User: The target is the addiction module toxin RelE from unclassified Candidatus Omnitrophota, possibly just one domain: MGARQVVYYVDARGCSPVLSLLQELPAKEQQKILAYVSYLEERGEELRRPISDYVGDKLYELRPGGHRVLYFFMLRGCAVIVHLFRKKTDRLPESEKKIALSRMQDFLRRYREGEVTLEGAAL

The starting design is a 67-residue minibinder: QKKMSYEEIKKMLNSMSSEELKEFAKERKINFNKYFVDVSGGASPEDQRKTLELYALFKLYARQLKQ

The two are predicted to dock like this:
């Protein structure tokens, strides 16, 4: 079963850095990123290169044109998007991976502590 | 059949009260609940509203792009 609900990381202030950046991008870039997010909703873990790649530490990378989207899967169903950045090299910069890992760890900690829950997600 | 532009969707959502937006999101199965921080000292109602609005905007826009 491939379909997944996709959610976006929200920080302790209630803001989503990914959605905030996305709203500032030109329409063509927004559309490309959203198309790839739709692929993730439809296929989940079944996504493969060139659309997505595993980049270690439970993180996956969508490759929509000149941007990269880092995400991870929850055990029971949803995919959580944690980072959006403009690609500058062919390799994932360690600084960008560290941002995604920090947000993933923050999300998981808050989820375990009951500070964040996922309603309507397929579990 | 008739698609709304990105700006039309944004304007529509922005015109809603926070309660209307929550009801609208539930009807469209946009998951808003409890992924926002409910604790004091962090999240403002304004920031939470803005995030809910962005969620709805991009979910609806993405659905239109698939049509």
């Amino acid at each position: 079963m491939g379909a997944r609900q996709v959610v976006y990381y929200v920080d302790a202030r209630g803001c989503s850095p990914v959605l905030s950046l996305l709203q500032e991008l030109p329409a063509k870039e927004q559309q490309k990123i959203l198309a790839y997010v739709s692929y993730l909703e439809e296929r989940g873990e079944e996504l493969r290169r060139p659309i997505s790649d595993y980049v270690g530490d439970k993180l996956y990378e969508l490759r929509p044109g000149g941007h990269r989207v880092l995400y991870f899967f929850m055990l029971r169903g949803c995919a959580v998007i944690v980072h959006l950045f403009r690609k500058k090299t062919d390799r994932l910069p360690e600084s960008e991976k560290k941002i995604a890992l920090s947000r993933m760890q923050d999300f998981l900690r808050r989820y375990r502590e009951g500070e964040v829950t996922l309603e309507g997600a397929a579990l | 059949q008739k698609k709304m532009s990105y700006e039309e969707i944004k304007k529509m959502l922005n015109s809603m009260s926070s309660e209307e937006l929550k009801e609208f999101a539930k009807e469209r199965k946009i998951n808003f609940n409890k992924y926002f921080v409910d604790v004091s000292g962090g999240a403002s109602p304004e920031d939470q509203r803005k995030t809910l609005e962005l969620y709805a905007l991009f979910k609806l826009y993405a659905r239109q792009l698939k049509q």

How does it sit?

Model: The structures and binding effects here are model predictions, and experiments might show something different. The binder's third helix lays Leu54, Tyr55, Phe58, Tyr61, Ala62 and Leu65 across a surface that includes target Tyr8, Leu19, Leu22 and Leu34. Binder Asp47, Lys59 and Lys66 form salt bridges with target Arg13, Glu41 and Glu42, respectively. A short binder strand also pairs with the target's backbone at Thr117.

User: Take phenylalanine in place of Tyr35, alanine in place of Ser44 and lysine in place of Leu54. Tyr35 contacts target Val10 and Val116, Ser44 grazes target Arg13, and Leu54 rests on target Leu19 and Gln23.

Model: This is expected to hurt badly, so the start remains the parent sequence. Phe35 moves to target Val7, Ala44 still grazes Arg13, and binder Tyr55 loses its hydrogen bond. Lys54 adds a hydrogen bond to target Ser20, but its charge may sit poorly beside Leu19.

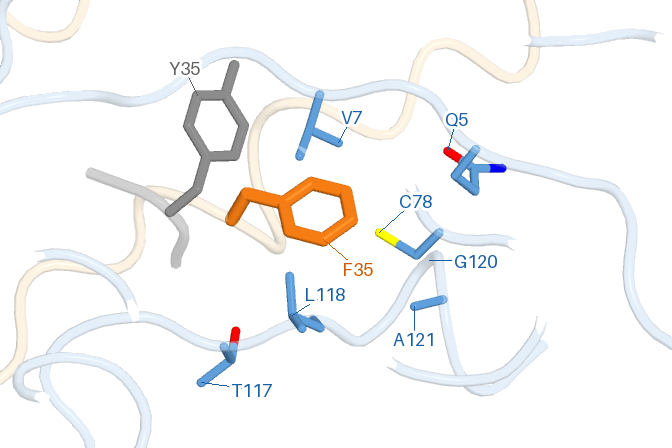
Phenylalanine (orange) in place of Tyr35 (gray), with target residues including Val7, Thr117 and Leu118 in blue. Only one of the repeated predictions is pictured each time, with dashes for its possible hydrogen bonds; only those that persist from model to model count as bonds in the text.

User: What about leucine in place of Asn33, which brushes target Thr117, and valine in place of Tyr35, from the Val10 and Val116 site?

Model: The pair is expected to help and becomes the parent sequence. Leu33 nestles among target Val7, Tyr9, Val10, Phe107, Val116 and Leu118, while Val35 touches target Val10 and Gly14. Binder Phe32 gains a backbone hydrogen bond with target Glu119. Filling that hydrophobic pocket probably matters, though the mutations come together.

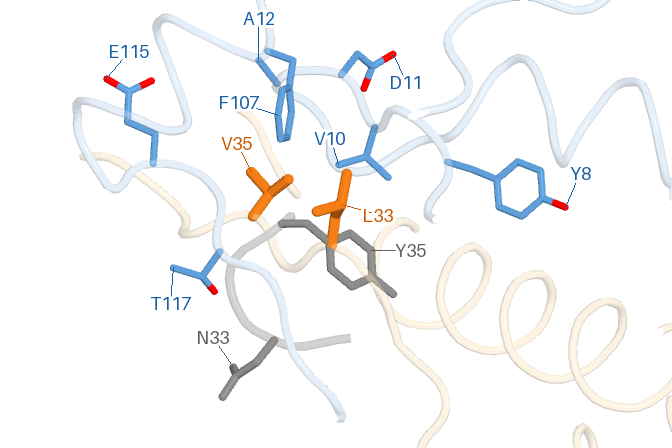
Leucine in place of Asn33 and valine in place of Tyr35, old binder overlaid, near target Val10, Phe107 and Thr117.

User: And phenylalanine in place of Leu33, in that pocket, with proline in place of Lys66, which pairs with target Glu42?

Model: That is expected to hurt. Phe33 stays in the pocket and reaches target Val80, but Pro66 loses the salt bridge, and binder Ala43 loses a backbone hydrogen bond to target Ala12. The ring may crowd its neighbours, or proline may disturb the helix end.

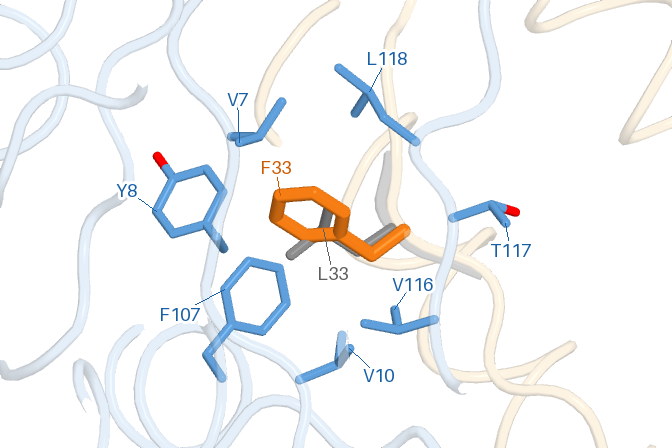
Phenylalanine in place of Leu33, among target Val7, Val10, Phe107 and Leu118.

User: Suppose we put histidine in place of Ile30, which skims target Glu119 and Gly120, and arginine in place of Lys34, which bonds to target Thr117 through its backbone and leans on Glu119.

Model: These mutations are expected to hurt. The binder shifts, His30 makes no lasting contact, and Arg34 only brushes Glu119. Both Lys34's and Phe32's backbone bonds disappear, so disrupted strand pairing is the likely cost.

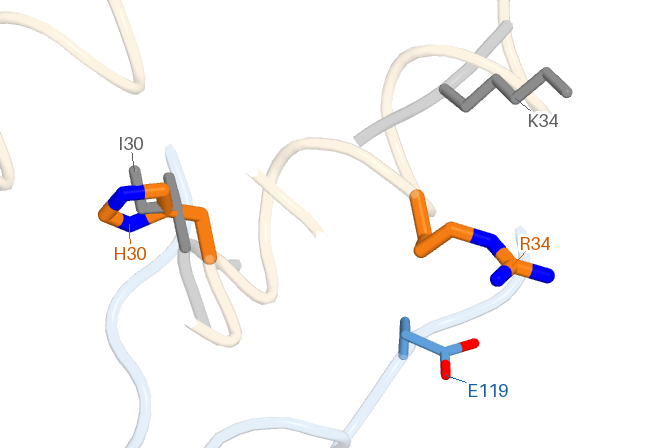
Arginine in place of Lys34 and histidine in place of Ile30, old binder overlaid, beside target Glu119.

User: How about isoleucine in place of Asn31, which touches target Gln5, and valine in place of Tyr55, which covers target Val7, Tyr8 and Leu19 and hydrogen-bonds to Tyr8's backbone?

Model: Little change is expected, and the parent sequence stays. Ile31 spreads over target Gln5, Val7, Leu118 and Ala121, while Val55 keeps only Leu19. Gains at one site may offset losses at the other.

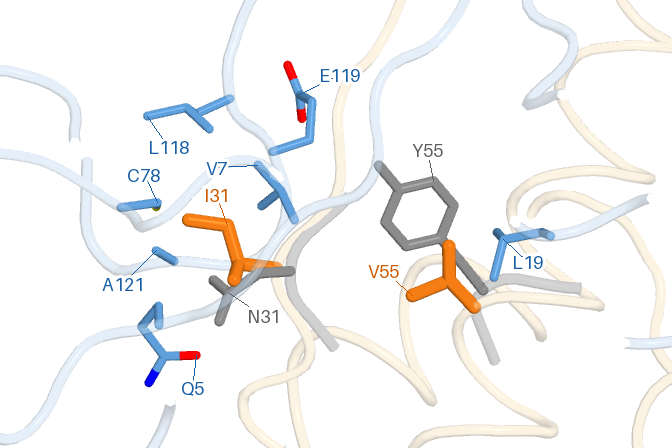
Isoleucine in place of Asn31 and valine in place of Tyr55, with target Gln5, Val7, Leu19 and Leu118.

User: Consider aspartate in place of Val35, against target Val10 and Gly14, and valine in place of Leu65, against target Gln31 and Leu34.

Model: This design is expected to hurt severely, and its placement becomes uncertain. Plausibly, aspartate brings charge into a hydrophobic spot, while valine offers less reach and suits a helix less well.

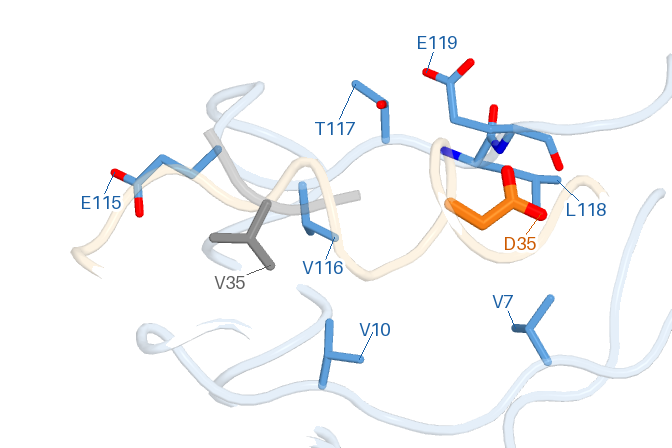
Aspartate in place of Val35, overlaid on the parent's pose, near target Val10 and Val116.

User: What of methionine in place of Lys29, arginine in place of Asn31 and phenylalanine in place of Tyr55? Lys29 grazes target Ala121, Asn31 touches target Gln5, and Tyr55 bonds to target Tyr8.

Model: Together they are expected to hurt greatly, leaving no reliable binding position. Phenylalanine lacks tyrosine's hydroxyl, but so does valine, which is tolerated alongside Ile31. That loss alone therefore seems an insufficient explanation.

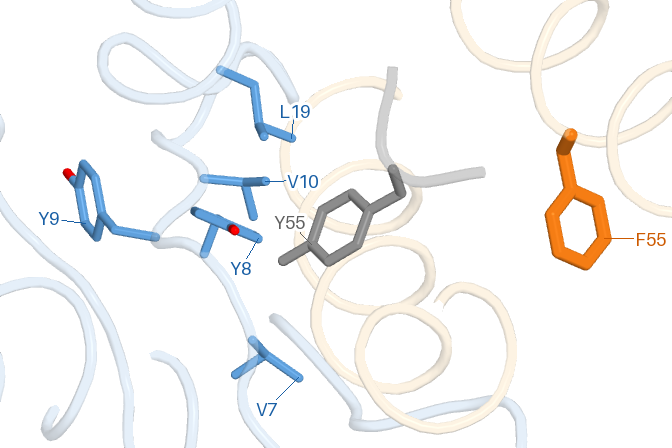
Phenylalanine in place of Tyr55, overlaid on the parent's pose, near target Val7, Tyr8 and Leu19.

User: Try glutamine in place of Asn31, leucine in place of Phe58 and aspartate in place of Lys66. Asn31 meets target Gln5, Phe58 covers target Leu22, Gln23 and Leu34, and Lys66 pairs with target Glu42.

Model: Expect this to hurt a great deal; the binder cannot be placed with confidence. Leucine may underfill the ring's site, and aspartate would bring a like charge toward Glu42.

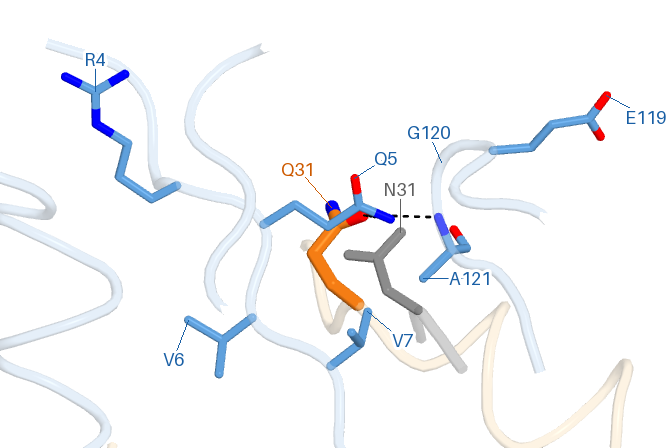
Glutamine in place of Asn31, near target Gln5, Val7 and Ala121.

User: What happens with histidine in place of Ile30, beside target Glu119 and Gly120, and histidine in place of Gln48, which just reaches target Gly14?

Model: They are expected to hurt sharply, with no dependable arrangement of the complex. Such light contacts do not explain it. Ile30 might support the binder's own fold.

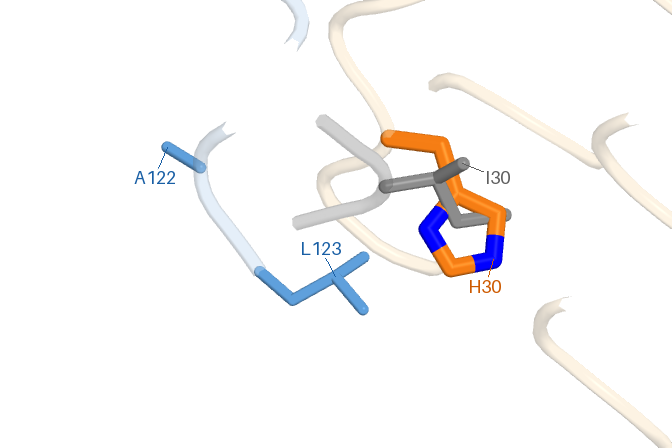
Histidine in place of Ile30, with target Ala122 and Leu123.

User: And leucine in place of Ile30, at that same edge, with threonine in place of Phe58, over target Leu22, Gln23 and Leu34?

Model: The combination is expected to hurt heavily. The binder moves, Leu30 finds no stable partner, and Thr58 touches target Tyr8 and Leu34. Binder Leu33 also loses part of its pocket. A small polar residue probably cannot fill the ring's space.

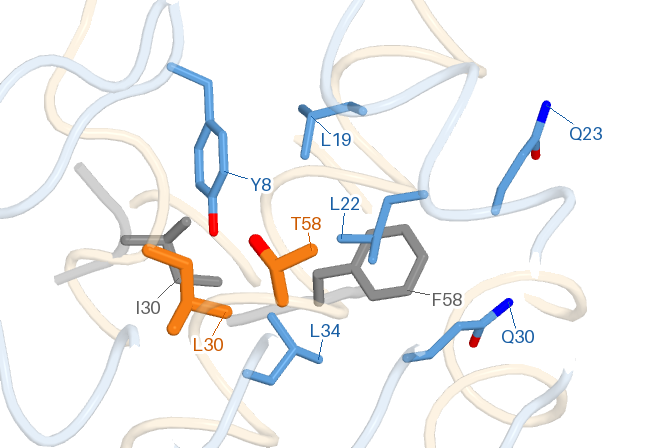
Threonine in place of Phe58 and leucine in place of Ile30, with target Tyr8, Leu22, Gln23 and Leu34.

User: Take asparagine in place of Phe32, which packs against target Glu119 and pairs with its backbone, and methionine in place of Leu54, on target Leu19 and Gln23.

Model: This is expected to hurt by a wide margin. The binder repositions, Asn32 lets go of the target, and Met54 retains only Gln23. Asparagine favors strands less than phenylalanine does, which may loosen the pairing.

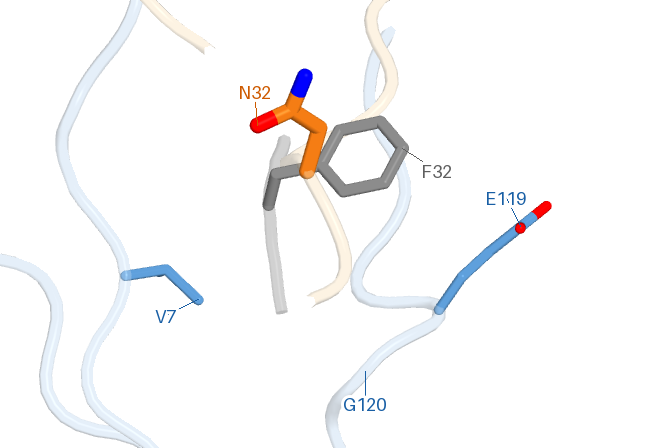
Asparagine in place of Phe32, near target Val7, Glu119 and Gly120.

User: How about histidine in place of Ile30, tyrosine in place of Gly42 and valine in place of Tyr61? Ile30 skims target Glu119, Gly42 skims target Ala12 and Arg13, and Tyr61 hydrogen-bonds to target Gln31 and contacts Leu34.

Model: The design is expected to hurt badly, and no convincing pose emerges. Valine cannot supply tyrosine's hydrogen bond, but His30 appears in other unfavorable designs, so the cause is unresolved.

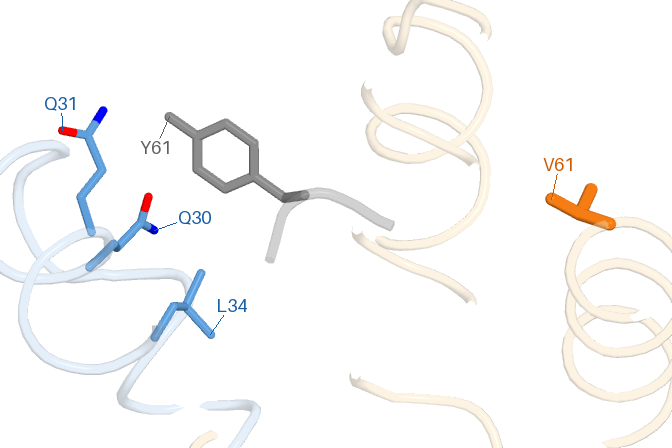
Valine in place of Tyr61, overlaid on the parent's pose, near target Gln30, Gln31 and Leu34.

User: What about asparagine in place of Asp47, which pairs with target Arg13 and touches Cys15, and arginine in place of Lys59, which pairs with target Glu41?

Model: These are expected to help, giving a new parent sequence. Asn47 trades the salt bridge for a hydrogen bond to Arg13's backbone and contacts target Gly14 and Cys15. Arg59 keeps Glu41 and adds a hydrogen bond to target Val6's backbone. Fitting the target's loop may matter more than matching its charge.

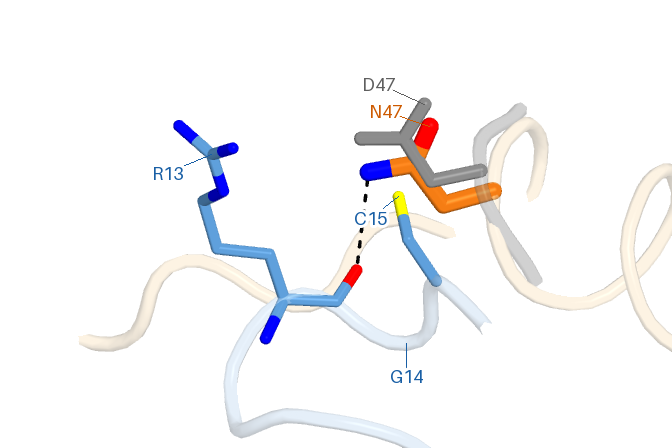
Asparagine in place of Asp47, beside target Arg13, Gly14 and Cys15.

User: Consider isoleucine in place of Val35, alanine in place of Asp38 and valine in place of Ala43. Val35 now touches target Val10, Ala12, Gly14 and Val116, Asp38 has no regular partner, and Ala43 bonds to target Ala12's backbone and touches Arg13.

Model: This set is expected to hurt. Ile35 keeps only Val10 and Val116, Ala38 stays clear, and Val43 keeps Arg13 but loses the backbone bond. Extra bulk may hold the target's loop away.

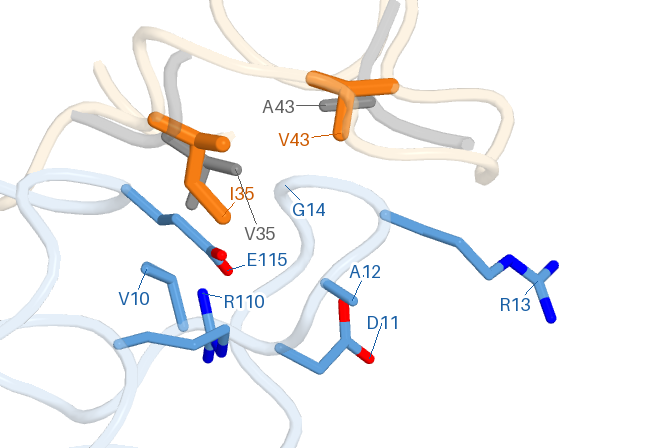
Isoleucine in place of Val35 and valine in place of Ala43, near target Val10, Ala12 and Arg13.

User: And arginine in place of Phe36, which bonds to target Glu115's backbone and rests on Glu115 and Thr117, with glutamate in place of Val37, which has no consistent contact?

Model: They are expected neither to help nor to hurt appreciably, so the parent sequence stands. Arg36 loses Thr117 but preserves the backbone bond, and Glu37 stays unengaged. The backbone seems to matter more than the ring here.

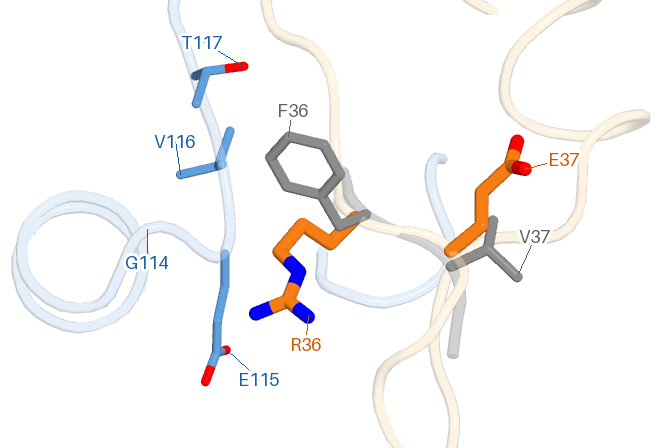
Arginine in place of Phe36 and glutamate in place of Val37, beside target Glu115 and Thr117.

User: Suppose we put lysine in place of Phe36, glutamate in place of Gly42 and isoleucine in place of Asn47. Phe36 pairs with target Glu115, Gly42 grazes target Ala12 and Arg13, and Asn47 lies along target Arg13 to Cys15.

Model: The trio is expected to help and is carried forward. Lys36 keeps the backbone bond, binder Glu42 contacts Ala12, and Ile47 packs along Arg13, Gly14 and Cys15. Binder Val37 and Ser44 gain backbone hydrogen bonds with target Glu115 and Arg13, respectively. Better-seated loops may outweigh the packing lost at binder Leu33, Val35 and Ala43, though no single mutation can claim the credit.

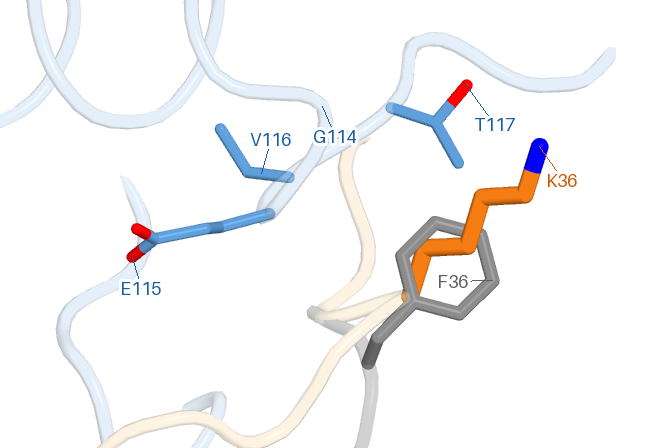
Lysine in place of Phe36, beside target Glu115, Val116 and Thr117.

User: Which design is best overall?

Model: That one, which carries Leu33, Val35, Lys36, Glu42, Ile47 and Arg59. It is predicted to bind far better than the start, with a confidently modelled interface: QKKMSYEEIKKMLNSMSSEELKEFAKERKINFLKVKVDVSGEASPEIQRKTLELYALFRLYARQLKQ

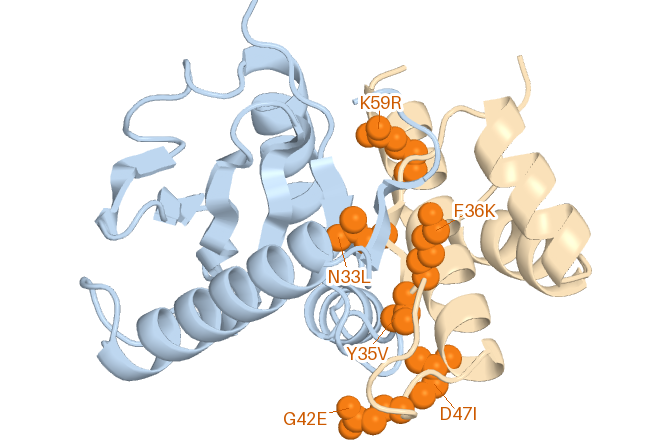
The whole final complex, target pale blue and binder pale orange, with changed side chains as orange spheres.

User: What does this target want from a binder?

Model: The predictions favor a hydrophobic helix face, with binder Leu54 on target Leu19, Phe58 over target Leu22 and Leu34, and Tyr61 and Leu65 against target Gln31. Positive side chains at binder positions 59 and 66 complement target Glu41 and Glu42. Tyr55 bonds to target Tyr8, although valine is tolerated alongside Ile31.

They also favor backbone pairing from binder positions 32, 34, 36 and 37 to target Glu119, Thr117 and Glu115. Binder position 33 suits leucine, in the pocket of target Val7, Val10, Phe107 and Leu118. Position 35 suits a compact valine, 36 accepts long basic side chains, and 47 suits an uncharged residue against target Arg13 to Cys15.

Changes to avoid include shrinking Phe58, putting charge at binder position 35 or 54, removing Lys66's positive charge, disrupting the strand and replacing Ile30. Each appears only alongside other mutations, so its individual cost remains an inference.